# Mutating an antibody Fv against CutA

The target is the divalent-cation tolerance protein CutA from Candidatus Marinimicrobia: MTEYVVLIISASSESESEEIISTLLNKRLIACANLSPKTTSSYWWKGSIEKADEFIITAKTRLSLVGKITEEVKIIHSYEVPEIIALPVLDGSRDYLDWLNDEITSDE

The starting Fv, numbered sequentially along each chain, is: VH: QVQLVQSGGGVVQPGRSLKLSCLASGYTFEDYLMNWVKQRPGRGLEWIGRINPLIDTKHYNQDFKDRFTISRDKSKNTLYLQMNSLRPEDTAVYYCARSYNGSFIDWGQGTLVTVSS VL: DIQMTQSPSTLSASVGDRVTITCKASENHRSVFSWYQQKPGKAPKLLIYGTSKLQTGVPSRFSGSGSGTDFTLTISSLQPDDFATYYCGQSSFDSTTFGQGTKVEVK

Predicted complex (target, then binder):
């Protein structure tokens, strides 16, 4: 069972991404986040293929917090169906994983 | 139960200021985005702005940005709308509203502001 | 900013009628679309969120749909409690826009 995850969260703008990141950091729900440059996404929406500019948030946290993070993001997110997915961290440097654990809330 | 109880309205002269309040209960105040909405008599709904009470970020309809300021006091679970340099066209009912994913799920009862000489 | 054009402005109907109200958005890029009901002297009430999902406590005679930038609220069989003004609303990250409203009144 993995203890840590990387969260992938899509957002419509740099400002939305920064508000999501700031909310999650201020609640100690993530240890860090990387924000991608602007990307172009293609996707099915309401019966047609659409394109839009997006930003991708990559955040690191504990698996046990994903449920709470998902709810926090859904509250503020502007998408009708927000993308939030978790990828398992299989391994990492001991010092980094210790730092990650120390910076996030011990639990709910 | 979620409740948004509004206060602070009244009759004021043009050019004056007024501060509206919205007291929230029944949920964790700082966890949800909060909004102000204007409705002139016999007219439709007009969004004024939104605040994230946790991190104090704000977004405004450009029509109001120069004269209206949204704020909050987390310790009192209260949302505020500061309205400056009031004009007769600001005569309206003002609603506070809690939003979830962009939908306004809870509304206050509304506060009447009348701007007249 | 997204602009919302709602039609009709006023709709006369009888109990039992099928009522359809439309909104056209100037654009739609996964923004959240909602419908609200307002009775005189009362605050608005959320009916439909996410284009088609009923808010808790809303009767199943209400339904919502959308295709592209065109959105529809349908009341399958109008009831006396449904005479009210209806607003569409669309939210992006930094703004929210409402339609100008549709008053549904007794024929």
């Amino acid at each position: 069972m993995t203890e840590y995850v990387v969260l992938i969260i899509s957002a419509s703008s740099e400002s939305e991404s920064e508000e999501i990141i700031s909310t999650l950091l201020n609640k100690r729900l993530i240890a860090c986040a990387n924000l991608s440059p602007k990307t172009t996404s293609s996707y099915w929406w309401k019966g047609s293929i659409e394109k839009a500019d997006e930003f991708i948030i990559t955040a690191k946290t504990r698996l046990s917090l994903v449920g709470k993070i998902t709810e926090e993001v859904k509250i503020i997110h502007s998408y009708e169906v927000p993308e939030i997915i978790a990828l398992p961290v299989l391994d990492g440097s001991r010092d980094y994983l210790d730092w990650l654990n120390d910076e996030i809330t011990s639990d709910e | 139960q979620v409740q948004l109880v509004q206060s602070g309205g009244g009759v004021v002269q043009p050019g004056r200021s007024l501060k509206l309040s919205c007291l929230a209960s029944g949920y964790t105040f700082e966890d949800y985005l909060m909004n102000w909405v204007k409705q002139r008599p016999g007219r439709g709904l007009e969004w004024i702005g939104r605040i994230n009470p946790l991190i104090d970020t704000k977004h405004y309809n450009q029509d109001f940005k120069d004269r209206f300021t949204i704020s909050r006091d987390k310790s009192k679970n209260t949302l505020y709308l500061q309205m400056n340099s009031l004009r007769p066209e600001d005569t309206a009912v003002y609603y506070c509203a809690r939003s979830y994913n962009g939908s306004f799920i809870d509304w206050g009862q509304g506060t009447l502001v009348t701007v007249s000489s | 900013d997204i602009q919302m054009t709602q039609s009709p402005s006023t709709l006369s109907a009888s109990v039992g009628d099928r009522v359809t109200i439309t909104c056209k958005a100037s654009e739609n890029h996964r923004s959240v679309f909602s419908w609200y009901q307002q009775k005189p002297g009362k605050a608005p009430k959320l009916l439909i969120y996410g284009t088609s999902k009923l808010q808790t406590g809303v009767p199943s005679r209400f339904s919502g749909s959308g295709s592209g930038t065109d959105f529809t609220l349908t009341i399958s069989s109008l009831q006396p409690d449904d005479f009210a003004t209806y607003y569409c609303g669309q939210s992006s990250f930094d703004s929210t826009t409402f339609g100008q409203g549709t008053k549904v009144e007794v024929k």

Every structure and outcome here comes from computation, and no affinity has been measured.

1. Light V32, in CDR-L1, only grazes target S78, Y79 and E80. With light V32T, would you call the predicted binding stronger or weaker? Stronger. Threonine hydrogen-bonds to the backbone of target S78, and their main chains pair up too. It keeps valine's branched shape but adds a hydroxyl, which probably suits this loop's exposed backbone. This candidate becomes the current lead.

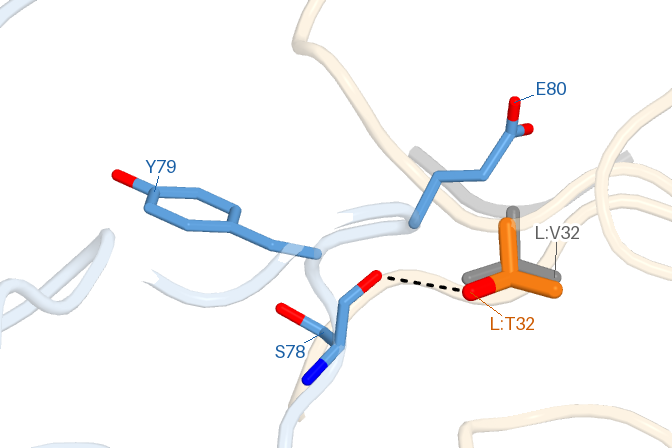
Light V32T beside target S78, Y79 and E80, with the old side chain gray, the new one orange and target residues blue. Each close-up shows one of several predicted models, with close polar atoms joined by dashes; only those that persist from model to model count as bonds in the text.

2. Light F93, in CDR-L3, rests against target helix residues S15, E16 and E19. Which word fits the predicted binding of light F93L, stronger or weaker? Neither; it is about equal. Leucine loses target S15 but still meets E16 and E19, so the aromatic ring seems dispensable. Phenylalanine stays.

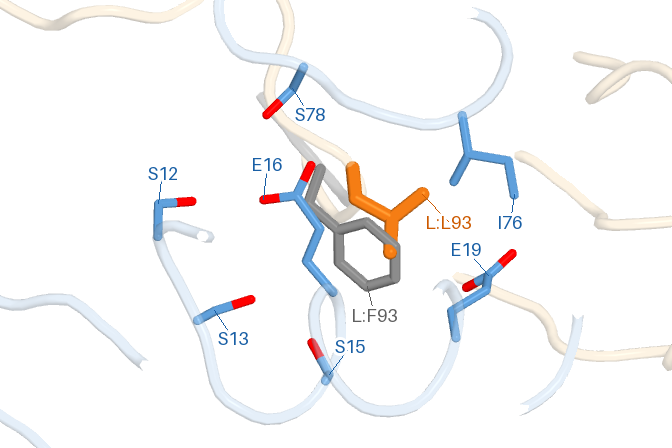
Light F93L near target S15, E16 and E19.

3. Light N28, in CDR-L1, hydrogen-bonds to target E50. Does light N28G make the binder less sticky in the model? No, it is about as sticky. Glycine makes no lasting contact with the target, which suggests that the lost bond contributes little. The current lead is unchanged.

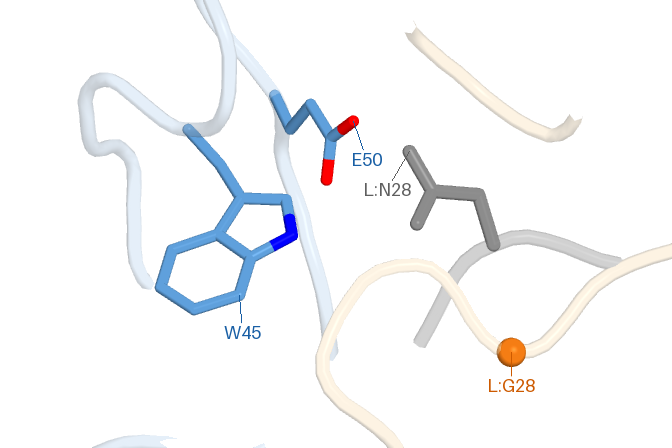
Light N28G near target W45 and E50.

4. Heavy L33, in CDR-H1, leans on target I76. True or false: with heavy L33P, the Fv is predicted to bind less well than the current lead. False; it is predicted to bind better. Proline keeps the nonpolar contact with target I76, while light R30 loses a hydrogen bond to target Y79. The contacts do not explain the gain, though proline may stiffen the loop in a useful shape. The mutation is carried forward.

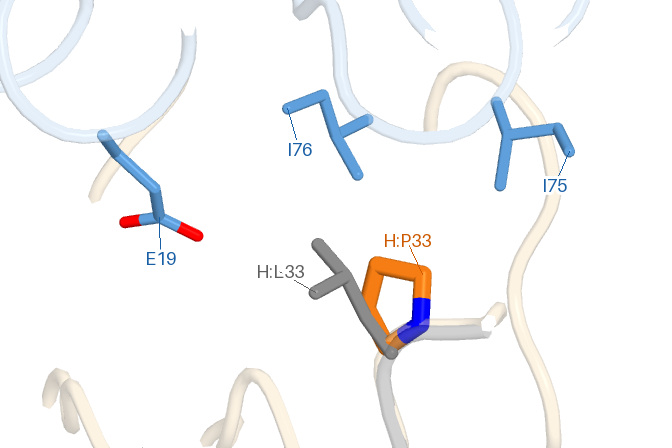
Heavy L33P near target E19, I75 and I76.

5. Heavy P33 now sits against target I76. If we introduce heavy P33N, should we expect the binder to improve? No, expect a decline. Asparagine only brushes target E19 and I76. Leucine and proline both offer that isoleucine a hydrocarbon surface, and a polar amide is probably a poorer partner. Proline stays.

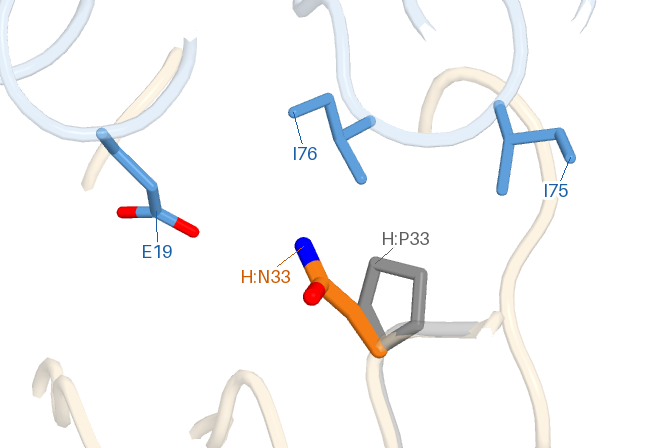
Heavy P33N near target E19, I75 and I76.

6. Light F93 lies along target S15, E16 and E19. Would you expect light F93Y to give a stronger or weaker binder? Neither; the prediction is comparable. Tyrosine keeps those contacts and hydrogen-bonds to target E19 and the S15 backbone. Meanwhile, heavy T57 trades its hydrogen bond to target E19 for simple contact, and heavy I55 loses target S22. Gains and losses may cancel, and phenylalanine is kept.

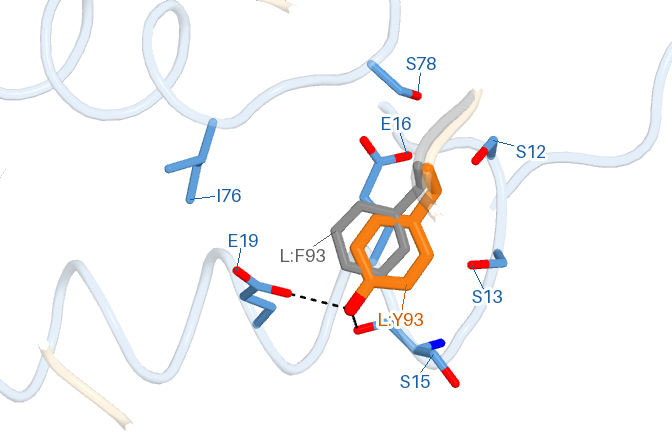
Light F93Y near target S15, E16 and E19.

7. Heavy S99, in CDR-H3, is just within reach of target I75. Pick the word for the modelled binding of heavy S99A: stronger or weaker? Neither; it is about the same. Alanine is equally remote from the target, so the hydroxyl apparently matters little. The current lead stands.

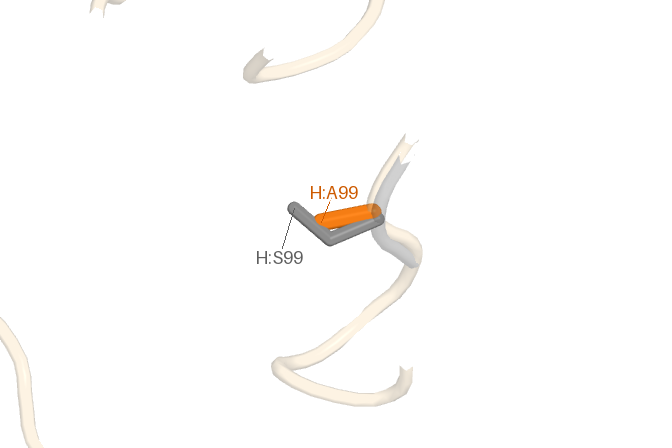
Heavy S99A, with no target residue close enough to draw.

8. Heavy I55, in CDR-H2, presses against target E19 and S22. With heavy I55S, is the binder predicted to become less sticky? No, it stays equally sticky. Serine hydrogen-bonds to target E19, while heavy N52 and T57 stop doing so. Heavy P53 gains contact with target I76, and light N28 and T32 bond to the backbones of target W45 and E80, respectively. This looks like a reshuffle with no net benefit, and isoleucine remains.

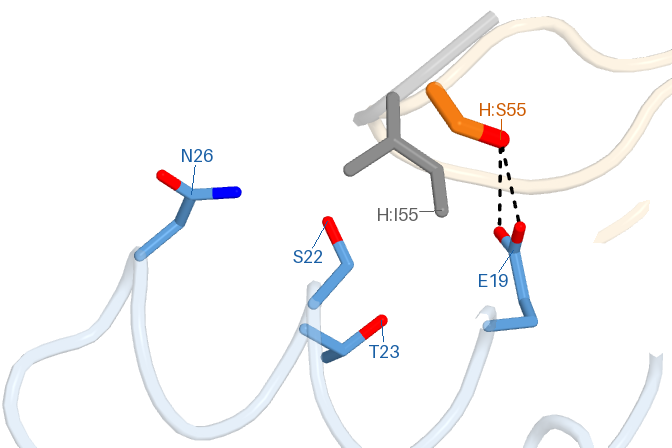
Heavy I55S near target E19, S22, T23 and N26.

9. Heavy G102, in CDR-H3, makes only faint contact with target H77. True or false: heavy G102M is predicted to bind less well than the current lead. False; the prediction improves. Methionine settles against target S78. Its long, flexible side chain probably fills space that glycine leaves empty beside this loop. This candidate becomes the current lead.

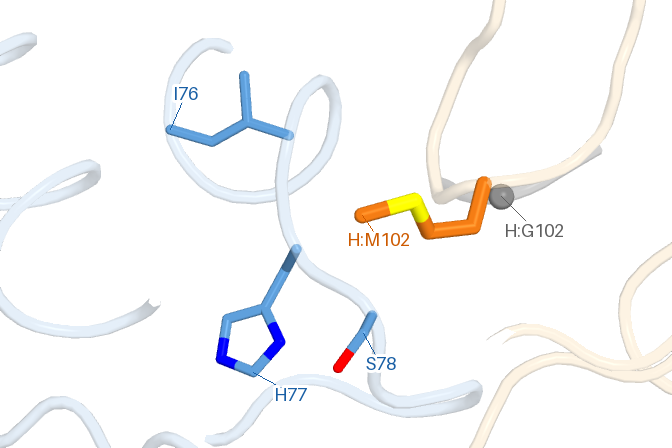
Heavy G102M near target I76, H77 and S78.

10. Light D94, in CDR-L3, skims target S15. Should we expect light D94E to improve the binder? No, expect no meaningful change. The longer acid reaches a hydrogen bond with target S13, and light F93 gains contact with target S78. The new bond may be worth little because water competes for both partners. Aspartate stays.

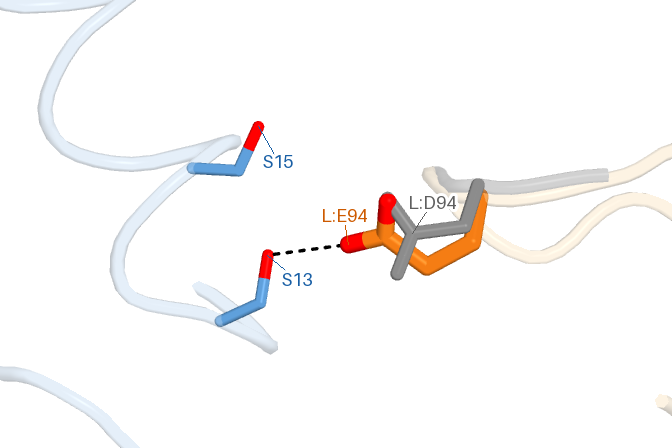
Light D94E near target S13 and S15.

11. In the current lead, light N28 lies against target E50 and hydrogen-bonds to it, to S48 and to the W45 backbone. With light N28S, would you call the modelled binding stronger or weaker? Neither; it is comparable. Serine keeps only the bond to target E50, and light framework residues G68 and F71 lose their contacts with target K46. As with glycine, the result suggests that this side chain is not critical. Asparagine is retained.

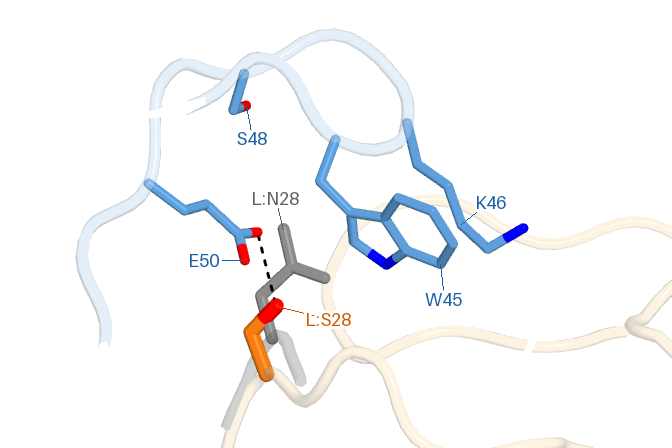
Light N28S near target W45, K46, S48 and E50.

12. Light S31, in CDR-L1, sits at the fringe of target S78 and E80. Is the predicted binding of light S31G stronger or weaker? Neither; it is about equal. Glycine only grazes target S78, Y79 and E80, while light F93 picks up contact with target S78. The serine side chain seems to offer the target little, and the current lead is unchanged.

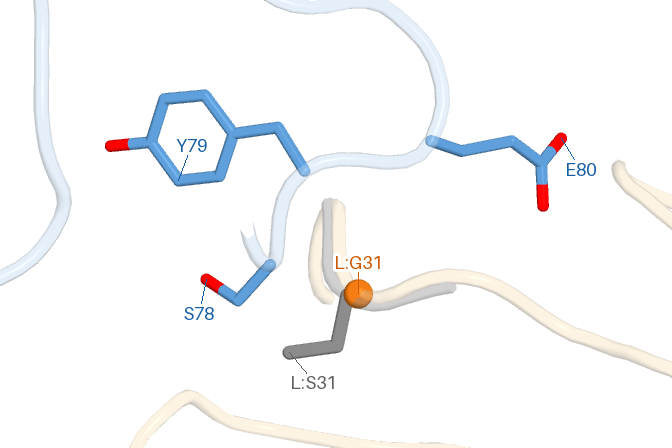
Light S31G near target S78, Y79 and E80.

13. Heavy Y100, in CDR-H3, rests on target I75. Does heavy Y100W leave the binder less sticky in the model? No, it is just as sticky. Tryptophan meets the same isoleucine and finds no new partner, so either ring probably covers this nonpolar spot adequately. Tyrosine stays.

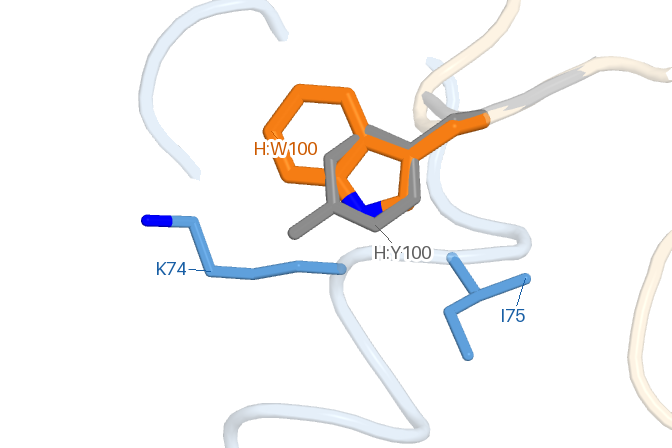
Heavy Y100W near target K74 and I75.

14. Heavy I55 now contacts target E19, S22 and N26. True or false: with heavy I55V, the Fv is predicted to bind less well than the current lead. False; it is predicted to bind about as well. The shorter valine reaches only target S22. Together with the serine result, this suggests that nonpolar bulk adds little on this polar helix face. Isoleucine is kept.

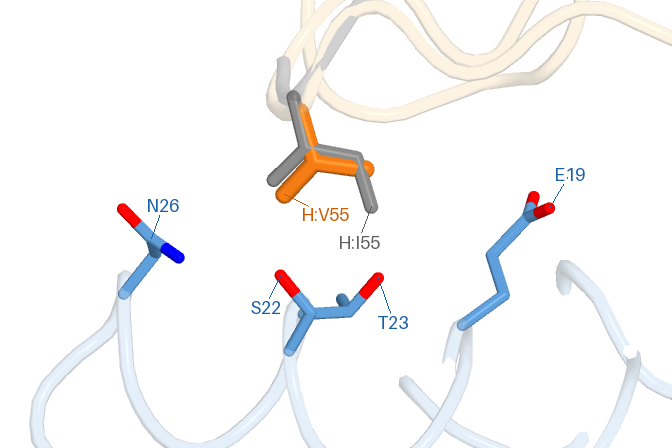
Heavy I55V near target E19, S22, T23 and N26.

15. Light R30, in CDR-L1, lies against target Y43, W45 and Y79 and forms a salt bridge with E54. It also hydrogen-bonds to target Y79 and pairs backbones with E80. If we introduce light R30K, should we expect improvement? No, expect much the same binding. Lysine keeps everything except the hydrogen bond to target Y79. A long, positively charged side chain probably suffices among these aromatic rings and the nearby acid. Arginine remains.

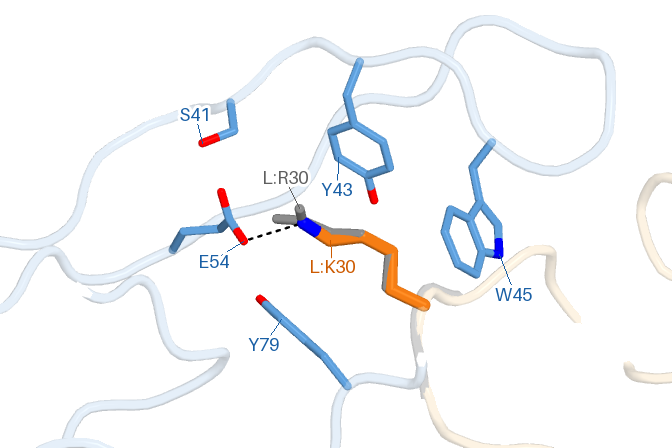
Light R30K near target Y43, W45, E54 and Y79.

16. Heavy I55 still touches target E19, S22 and N26. Would you call heavy I55L a stronger or weaker binder in the model? Neither; it is comparable. Leucine keeps target E19 and S22 but misses N26, and heavy N52 loses its hydrogen bond to target T23. The position appears tolerant of shape as well as size and polarity. The current lead stands.

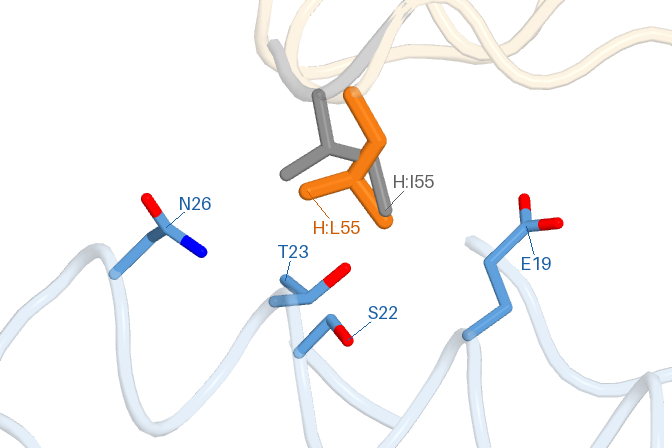
Heavy I55L near target E19, S22, T23 and N26.

17. Light F33, in CDR-L1, hydrogen-bonds through its backbone to target E80. Which word suits the predicted binding of light F33L, stronger or weaker? Neither; it is about equal. Leucine is left only marginally in contact with target E80. The lost bond may matter little because light R30 and T51 also hold that residue. Phenylalanine stays.

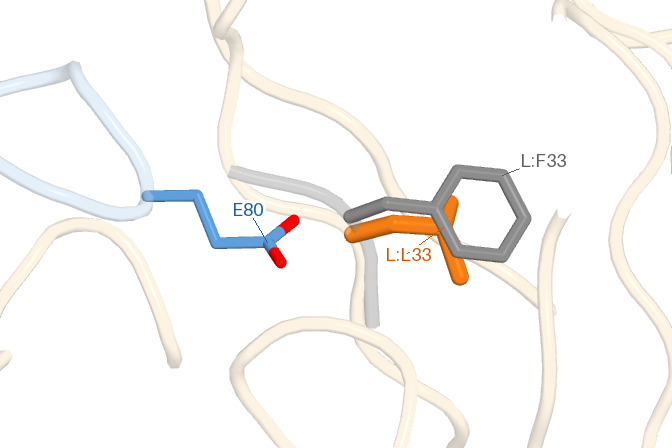
Light F33L near target E80.

The best design is candidate 9, which carries light V32T, heavy L33P and heavy G102M and is predicted to bind far better than the starting Fv, with a confidently modelled interface: VH: QVQLVQSGGGVVQPGRSLKLSCLASGYTFEDYPMNWVKQRPGRGLEWIGRINPLIDTKHYNQDFKDRFTISRDKSKNTLYLQMNSLRPEDTAVYYCARSYNMSFIDWGQGTLVTVSS VL: DIQMTQSPSTLSASVGDRVTITCKASENHRSTFSWYQQKPGKAPKLLIYGTSKLQTGVPSRFSGSGSGTDFTLTISSLQPDDFATYYCGQSSFDSTTFGQGTKVEVK

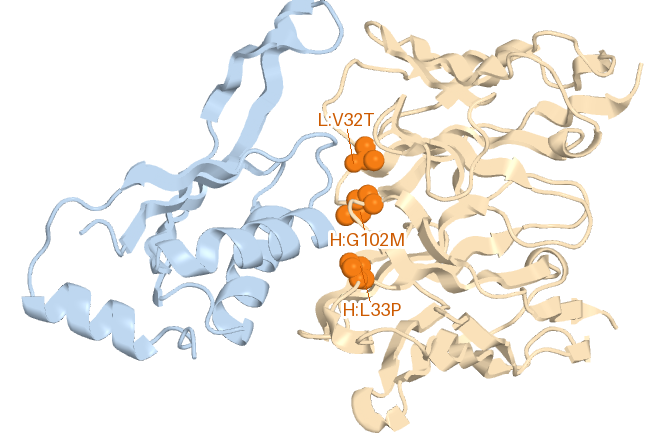
The final complex, with the target pale blue, the binder pale orange and the side chains that differ from the start as orange spheres.

The predictions favor a binder that closely engages the target from I75 to E80, where all the gains lie. They favor a small hydroxyl side chain at light 32 to bond with the target S78 backbone, methionine at heavy 102 to rest against that same residue, and proline at heavy 33 against target I76. Tyrosine or tryptophan serves at heavy 100 over target I75, and arginine or lysine serves at light 30 among target Y43, W45, Y79 and E54.

Other modelled contacts go untested by mutation. Heavy N101 bonds to the target backbone at K74, I75, H77 and Y79, and heavy N52, T57 and H59 offer polar groups to target E19. Heavy D31 forms a salt bridge with target K27, although it also sits near the like-charged E72.

The predictions argue against asparagine at heavy 33, and perhaps against polar groups facing target I76 more generally. They also give no reason to chase extra hydrogen bonds at heavy 55, light 93 or light 94, where the new bonds bring no net gain.